Interviewer: What is the target, and where is the site?

Designer: It is a bacterial protein containing a nucleotidyltransferase domain. The site is mostly helical, with exposed hydrophobic side chains among charged ones. Structures and outcomes alike are computed rather than measured, with binding changes reflecting how a prediction rates each interface.

Interviewer: The target sequence is: MIRYKMIPEDIHKKIAFLAGILSKDPNIIFSYLFGGLLKDNPNPLSDVDVAVYVKNVKKMDYLQLFGDIANVLGTDEIDMVILNTAQLSLAGRILQARKVLVDKDPFLRHKYESTVLREFFDFKIKERDILKRRYGIG

The starting minibinder is: DEEKEEKIYELFIVLRDDIEVLVRAVIRGEDDEFLKALANSIIEIFEDLAKISPDGSEFFREMVKYLKKYINDDEYWYDFISILYSFLNEILIQ

In silico complex, binder last:
Amino acid sequence: MIRYKMIPEDIHKKIAFLAGILSKDPNIIFSYLFGGLLKDNPNPLSDVDVAVYVKNVKKMDYLQLFGDIANVLGTDEIDMVILNTAQLSLAGRILQARKVLVDKDPFLRHKYESTVLREFFDFKIKERDILKRRYGIG
Amino acid sequence: DEEKEEKIYELFIVLRDDIEVLVRAVIRGEDDEFLKALANSIIEIFEDLAKISPDGSEFFREMVKYLKKYINDDEYWYDFISILYSFLNEILIQ
Repeated sequence: MIRYKMIPEDIHKKIAFLAGILSKDPNIIFSYLFGGLLKDNPNPLSDVDVAVYVKNVKKMDYLQLFGDIANVLGTDEIDMVILNTAQLSLAGRILQARKVLVDKDPFLRHKYESTVLREFFDFKIKERDILKRRYGIG
Repeated sequence: DEEKEEKIYELFIVLRDDIEVLVRAVIRGEDDEFLKALANSIIEIFEDLAKISPDGSEFFREMVKYLKKYINDDEYWYDFISILYSFLNEILIQ
């Protein structure tokens, strides 16, 4: 069956309840909302973009968590990112525009953000140096 | 207690590391989106320090107030950094 659904009209109200559901999951340490729903005028076709950082990736049941989020939000147009294993470029972009939904361990979150932002900055410097050498772009 | 003191100390280390990256990023002319993300992460550290500090919470809340003024009142990155270095000199210089 082909699924094509609009974001429900009451999505913002349901996002307010999402933090509560995620907080009750003992494996989730912190979580972000990111992407199109953070814009002032979200596109009705926008995915709901959620990032989670978990205590134990091996115990994570991705499909169950996805289903729980979809049930709360009333949509399956969800992009779920697992921060523990995300590529640096994706994690760096998420941190540039995100809202904290859950934070059970502020020290771990701040250490995580510090590490990712530093590594993302270092990557940007290396990329700029390569462009300068090859193309003269400064 | 001892656990709280360890968490506060560890947050000061993270804060120092973030400030060092911010200084390098400002000098290198990084885009505002990155600079603001790092600055907001720094401000959030002070917000959390205010929550867990028994005697320093008013100081950390005032730091958040001043830092937010400079981030929202035009690009005063040097003033923002100056406030942060004044703080670091207070806590890291013995």

How do they meet?

Designer: Mainly through the binder's first two helices and the loop between them. The binder has 94 residues, and every target residue we discuss is numbered 95 or higher.

Interviewer: The first step makes Glu10Ile and Asp18His. Binder Glu10 rests on target Phe107, and Asp18 hydrogen-bonds to Ser114. Would these substitutions strengthen the grip?

Designer: No, the predicted grip weakens sharply. Ile10 finds no stable partner, His18 touches Ser114 without the hydrogen bond, and binder Phe34 loses Leu117. Histidine may fit poorly here.

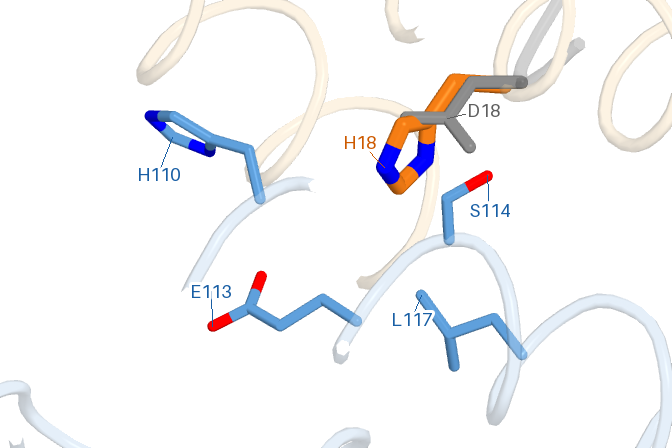
Asp18His near target Ser114, with the old side chain gray, the new one orange and target residues blue. In every panel, a dashed line is a polar contact in that particular model; the text counts only contacts that most of the models share.

Interviewer: Next, Glu10Ile comes with Leu38Met, in the second helix against Leu117. Up, down or flat?

Designer: Flat, in the prediction. Met38 keeps that hydrophobic contact, and Ile10 grazes Lys111. Since isoleucine is tolerated here, His18 probably caused the earlier drop.

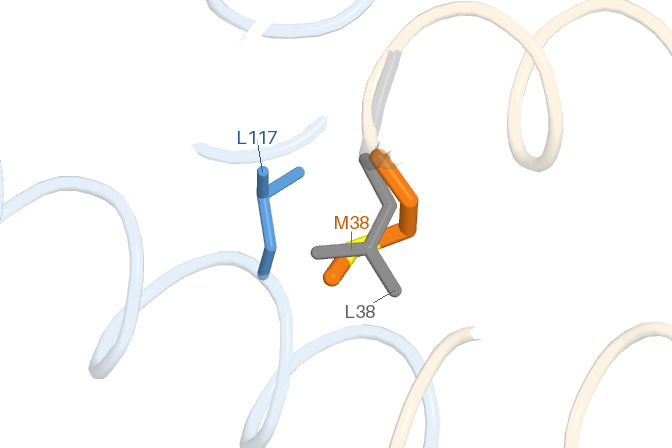
Leu38Met beside target Leu117.

Interviewer: Now Glu30Tyr and Glu33Ile. Loop residue Glu30 touches Phe121 and pairs with Lys124, while Glu33 meets Gln96. Where does this variant stand against the best design so far?

Designer: Ahead in predicted binding, so both substitutions carry forward. Tyr30 lies against Phe121, Lys124 and Ile125, Ile33 only brushes Gln96, and binder Arg28 gains a salt bridge to Asp129. Broader hydrophobic contact may help, but neither substitution is tested alone.

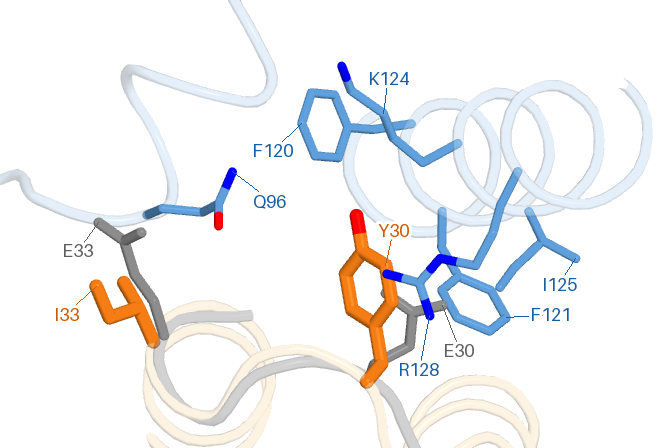
Glu30Tyr and Glu33Ile near target Gln96, Phe121, Lys124 and Ile125.

Interviewer: Take Glu10Ile, Arg24Ala, Asp31Thr and Asp48Asn. Glu10 now lacks a stable contact, Arg24 meets Phe121 and Asp122, Asp31 skims Gln96, and Asp48 bonds to Arg109 and His110. Is it true that binding is unaffected?

Designer: No, predicted binding drops steeply. The model cannot place the binder reliably, so contacts offer no explanation. Removing charges from two salt bridges at once may be costly.

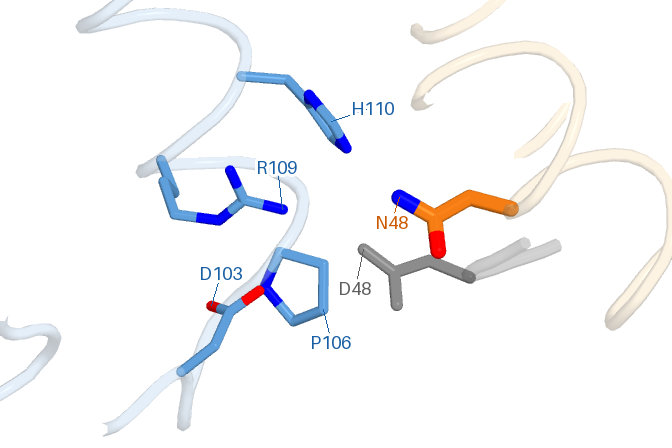
Asp48Asn near target Asp103, Arg109 and His110.

Interviewer: Next come Val21Leu, Arg24Glu, Arg28Ala and Ser86Lys. Along the first helix, Val21 touches Arg118 and Phe121, Arg24 pairs with Asp122, and Arg28 meets Ile125 and Asp129. Ser86 has no lasting contact. Which binds more tightly, this or the best design so far?

Designer: The variant, by prediction, and all four carry forward. Leu21 additionally reaches Leu117. Glu24 pairs with Arg118, despite the like charge of nearby Asp122. Ala28 sits on Phe121 with a backbone hydrogen bond to Arg128, and Lys86 stays unengaged. Closer packing around Leu117 and Phe121 plausibly contributes.

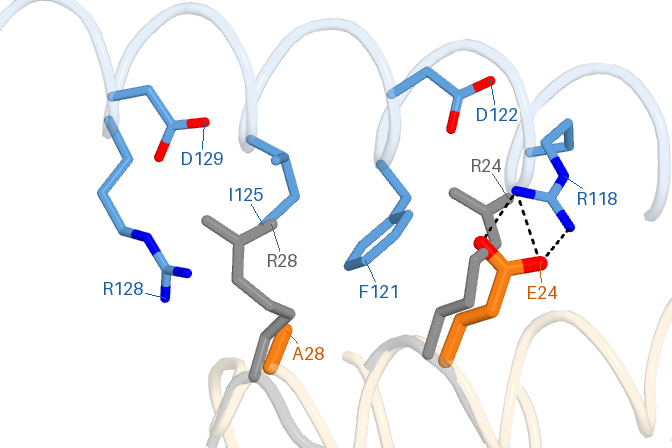
Arg28Ala and Arg24Glu near target Arg118, Phe121, Asp122 and Arg128.

Interviewer: Consider Glu24His, Phe34Leu, Leu38Ser and Glu44Asp. Glu24 pairs with Arg118, Phe34 contacts Gln96, Leu117, Phe120 and Phe121, Leu38 grazes Leu117, and Glu44 bridges Arg98 and Arg109. How does this rank?

Designer: The best design so far is predicted to bind much more strongly. Asp44 keeps both salt bridges, but His24 loses Arg118, and Leu34 reaches only the two phenylalanines. Thinner hydrophobic coverage may be part of the cost.

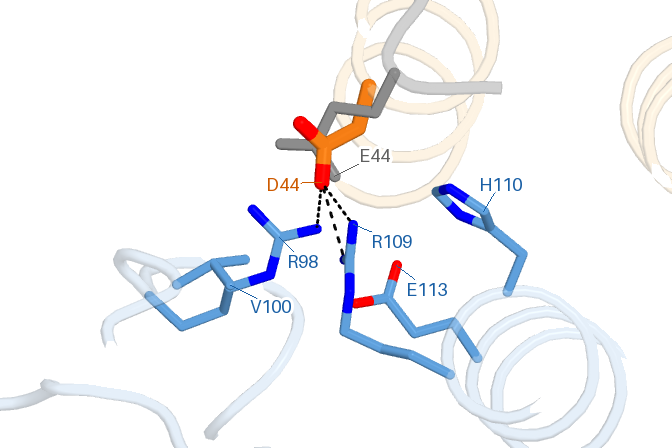
Glu44Asp near target Arg98, Arg109 and Glu113.

Interviewer: Would Asn40Thr and Tyr78Met tighten the grip? Asn40 just reaches Arg98, and Tyr78, in the fourth helix, has no stable target contact.

Designer: No, predicted binding stays roughly where it is. Both positions remain peripheral, which probably explains it.

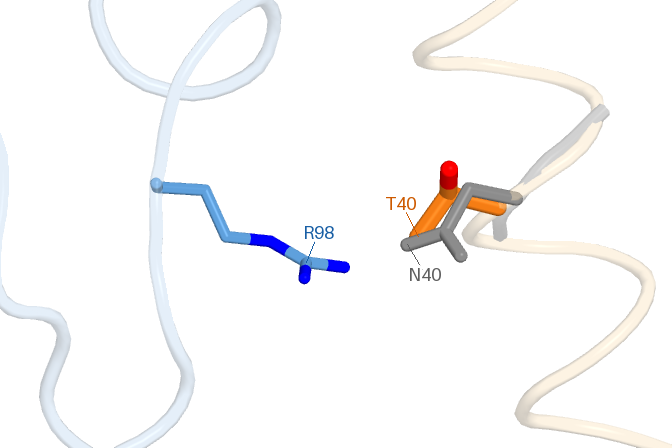
Asn40Thr beside target Arg98.

Interviewer: Then Tyr30Glu and Ser41Thr. Tyr30 covers Phe121, Lys124 and Ile125, while Ser41 hydrogen-bonds to Glu113. Up, down or flat?

Designer: The prediction is flat. Threonine's hydroxyl preserves the hydrogen bond. Glu30 keeps Phe121 and forms salt bridges with Lys124 and Arg128, which may offset the lost ring.

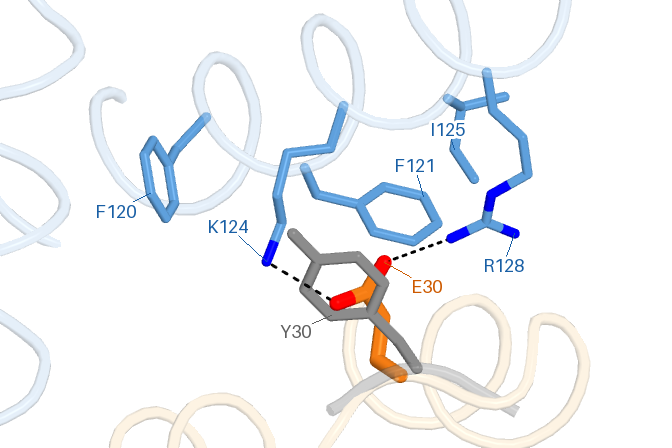
Tyr30Glu near target Phe121, Lys124, Ile125 and Arg128.

Interviewer: Suppose that same Tyr30Glu accompanies Ile93Asn, at a position without steady target contact. Where does that stand?

Designer: Level, as modelled. Glu30 makes the same salt bridges, and Asn93 stays uninvolved. In this background, tyrosine and glutamate look interchangeable at position 30.

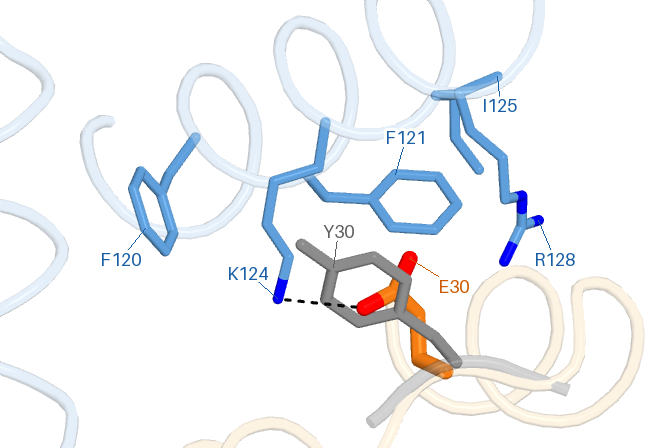
Tyr30Glu with target Phe121, Lys124 and Arg128.

Interviewer: Now Glu10Met, Leu11Ser, Phe34Ser and Glu44Ser. Glu10 and Leu11 touch Phe107, with Leu11 also on His110. Phe34 covers the patch around Leu117, and Glu44 holds its two arginines. Is binding unchanged?

Designer: No, it is expected to fall a long way. Met10 keeps Phe107, but Ser11 hardly reaches it. Ser34 loses Leu117 and Phe120, and Ser44 trades two salt bridges for a hydrogen bond to Arg109. Although Ser34 bonds to Gln96 and Lys124, small polar groups seem poor replacements for this packing.

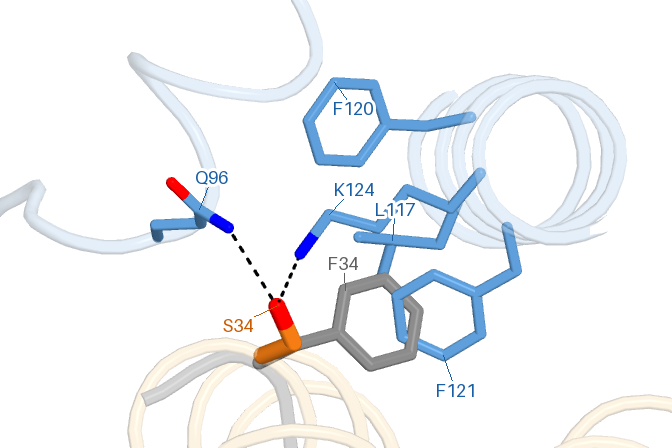
Phe34Ser near target Gln96, Leu117, Phe120, Phe121 and Lys124.

Interviewer: Take Leu11Asn, Tyr30Glu, Ala37Tyr and Ser41Tyr. Leu11 and Tyr30 sit as before, Ala37 touches Gln96, and Ser41 bonds to Glu113. Which binds more tightly, this or the best design so far?

Designer: The best design so far, by a wide predicted margin. Asn11 loses His110, and Tyr41 loses the hydrogen bond. Tyr37 reaches Leu95, and both new tyrosines touch Leu117, while Phe34 loses it. The added bulk may displace Phe34.

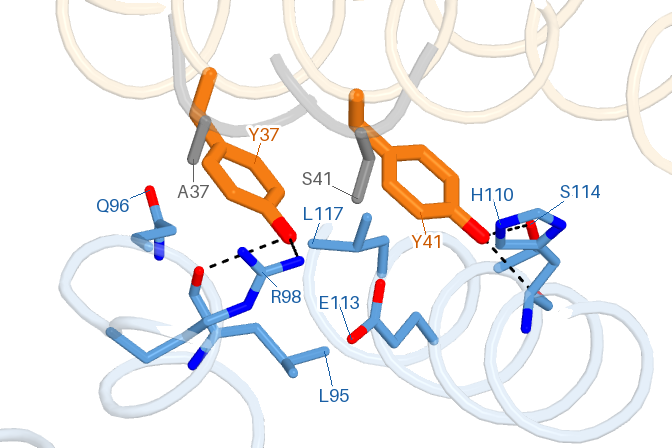
Ser41Tyr and Ala37Tyr near target Leu95, Gln96, Glu113 and Leu117.

Interviewer: How would you rank Glu10Arg, Arg61Leu, Asn72Ala and Ile83Leu? Only Glu10 has a regular partner, Phe107.

Designer: The designs look equivalent in the model. Arg10 still rests on Phe107, suggesting that charge matters little there. The other three stay out of the interface.

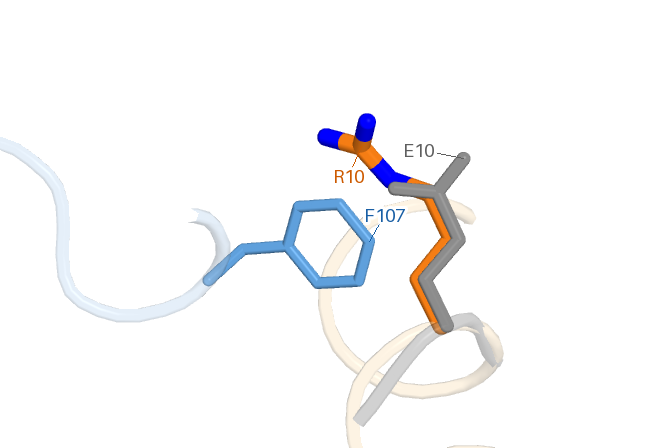
Glu10Arg beside target Phe107.

Interviewer: Would Glu10Leu, Leu11Glu, Glu24Trp and Glu44Asp strengthen binding? The old residues meet Phe107 and His110 at positions 10 and 11, Arg118 at 24, and Arg98 and Arg109 at 44.

Designer: No, predicted binding is much weaker. Leu10 and Asp44 keep their partners, but Trp24 gives up the salt bridge and only skims Phe121. Glu11 hydrogen-bonds to His110, yet puts a charge against Phe107, which may be unfavorable.

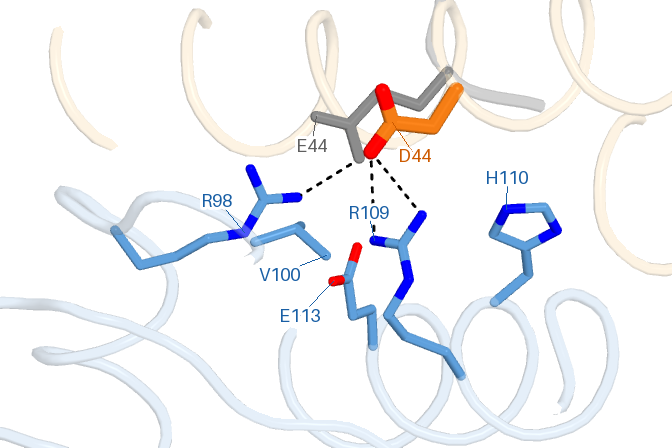
Glu44Asp with target Arg98, Arg109 and Glu113.

Interviewer: Next are Leu21Phe, Tyr30Arg, Glu44Lys and Asp48Glu. Leu21 touches Leu117, Arg118 and Phe121, Tyr30 lies by Lys124, Glu44 pairs with the arginines, and Asp48 bonds to His110. Up, down or flat?

Designer: Far down in the prediction, with no trustworthy binding arrangement to inspect. Arg30 and Lys44 would both face positive target residues, so repulsion is plausible.

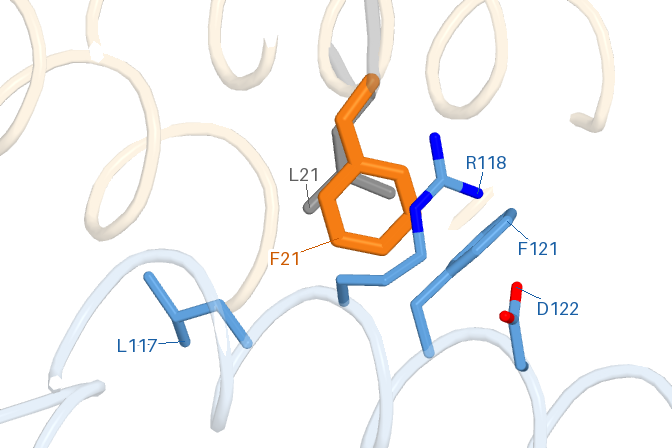
Leu21Phe, overlaid on the earlier design's pose, near target Leu117, Arg118 and Phe121.

Interviewer: Ile33 brushes Gln96, and Ala37 sits against it. Where do Ile33Gln and Ala37Met leave the design?

Designer: Well behind in modelled binding. Gln33 contacts Gln96, and Met37 reaches Leu95, Gln96 and Leu117, but Phe34 loses the latter two. As with tyrosine, a large residue at 37 may crowd Phe34, though neither is tested alone.

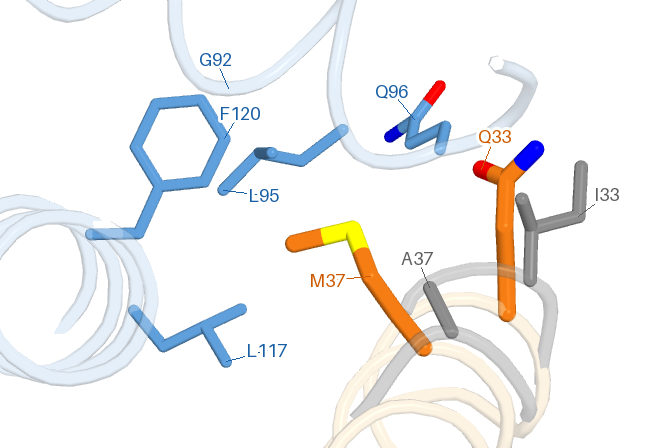
Ala37Met and Ile33Gln near target Leu95, Gln96 and Leu117.

Interviewer: Asp18 and Ser41 hydrogen-bond to Ser114 and Glu113, respectively. Is it true that Asp18Thr and Ser41Leu leave binding unaffected?

Designer: Yes, essentially, according to the prediction. Thr18 keeps the Ser114 bond that histidine loses. Leu41 lies against His110, Glu113 and Ser114, perhaps compensating for its missing hydroxyl.

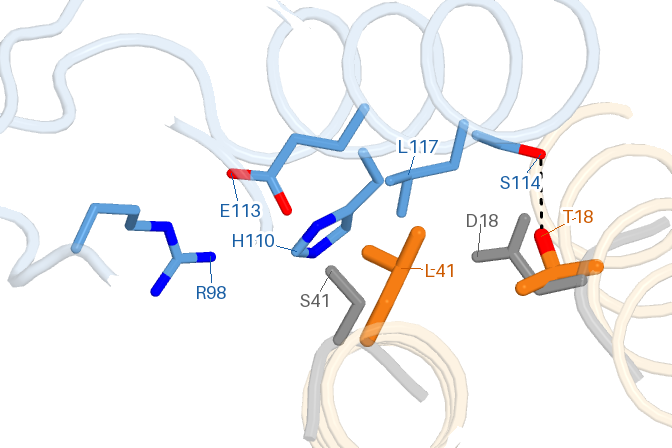
Ser41Leu and Asp18Thr near target His110, Glu113 and Ser114.

Interviewer: Which design is best overall?

Designer: The one from step five, carrying Val21Leu, Arg24Glu, Arg28Ala, Glu30Tyr, Glu33Ile and Ser86Lys. It has a confidently modelled interface and is predicted to bind far better than the start.

Its sequence is: DEEKEEKIYELFIVLRDDIELLVEAVIAGYDDIFLKALANSIIEIFEDLAKISPDGSEFFREMVKYLKKYINDDEYWYDFISILYKFLNEILIQ

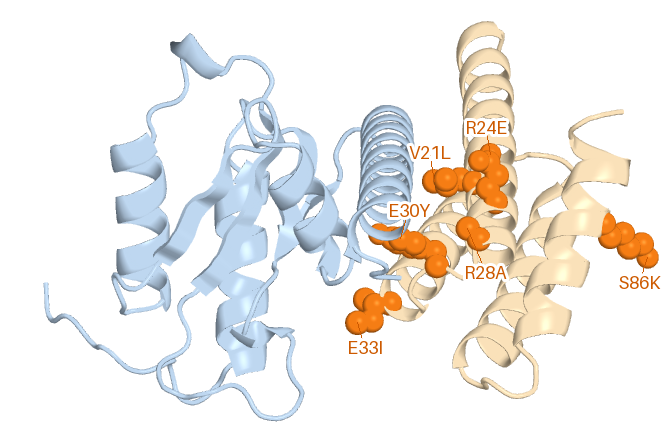
The final complex, with the target pale blue, the binder pale orange and side chains that differ from the start as orange spheres.

Interviewer: What does this target want from a binder?

Designer: The predictions favor hydrophobic coverage of target Leu117 and Phe121 by binder Leu21 and Phe34, with small residues at 28 and 37. Every large drop with a reliable pose, except the one involving Leu11Glu, loses the contact between position 34 and Leu117. They also favor leucine at 11 against Phe107 and His110, and a compact hydrogen-bonding residue at 18 for Ser114.

Around that core, they favor acidic residues: Glu24 for Arg118, Glu44 for Arg98 and Arg109, and Asp48 for His110. Position 10 is permissive, 30 accepts tyrosine or glutamate, and 41 accepts serine, threonine or leucine.

Since the substitutions come in groups, individual effects remain inferences. Still, the predictions argue against polar residues at 11, shrinking Phe34, bulk at 37, and positive charges facing the target's arginines and Lys124.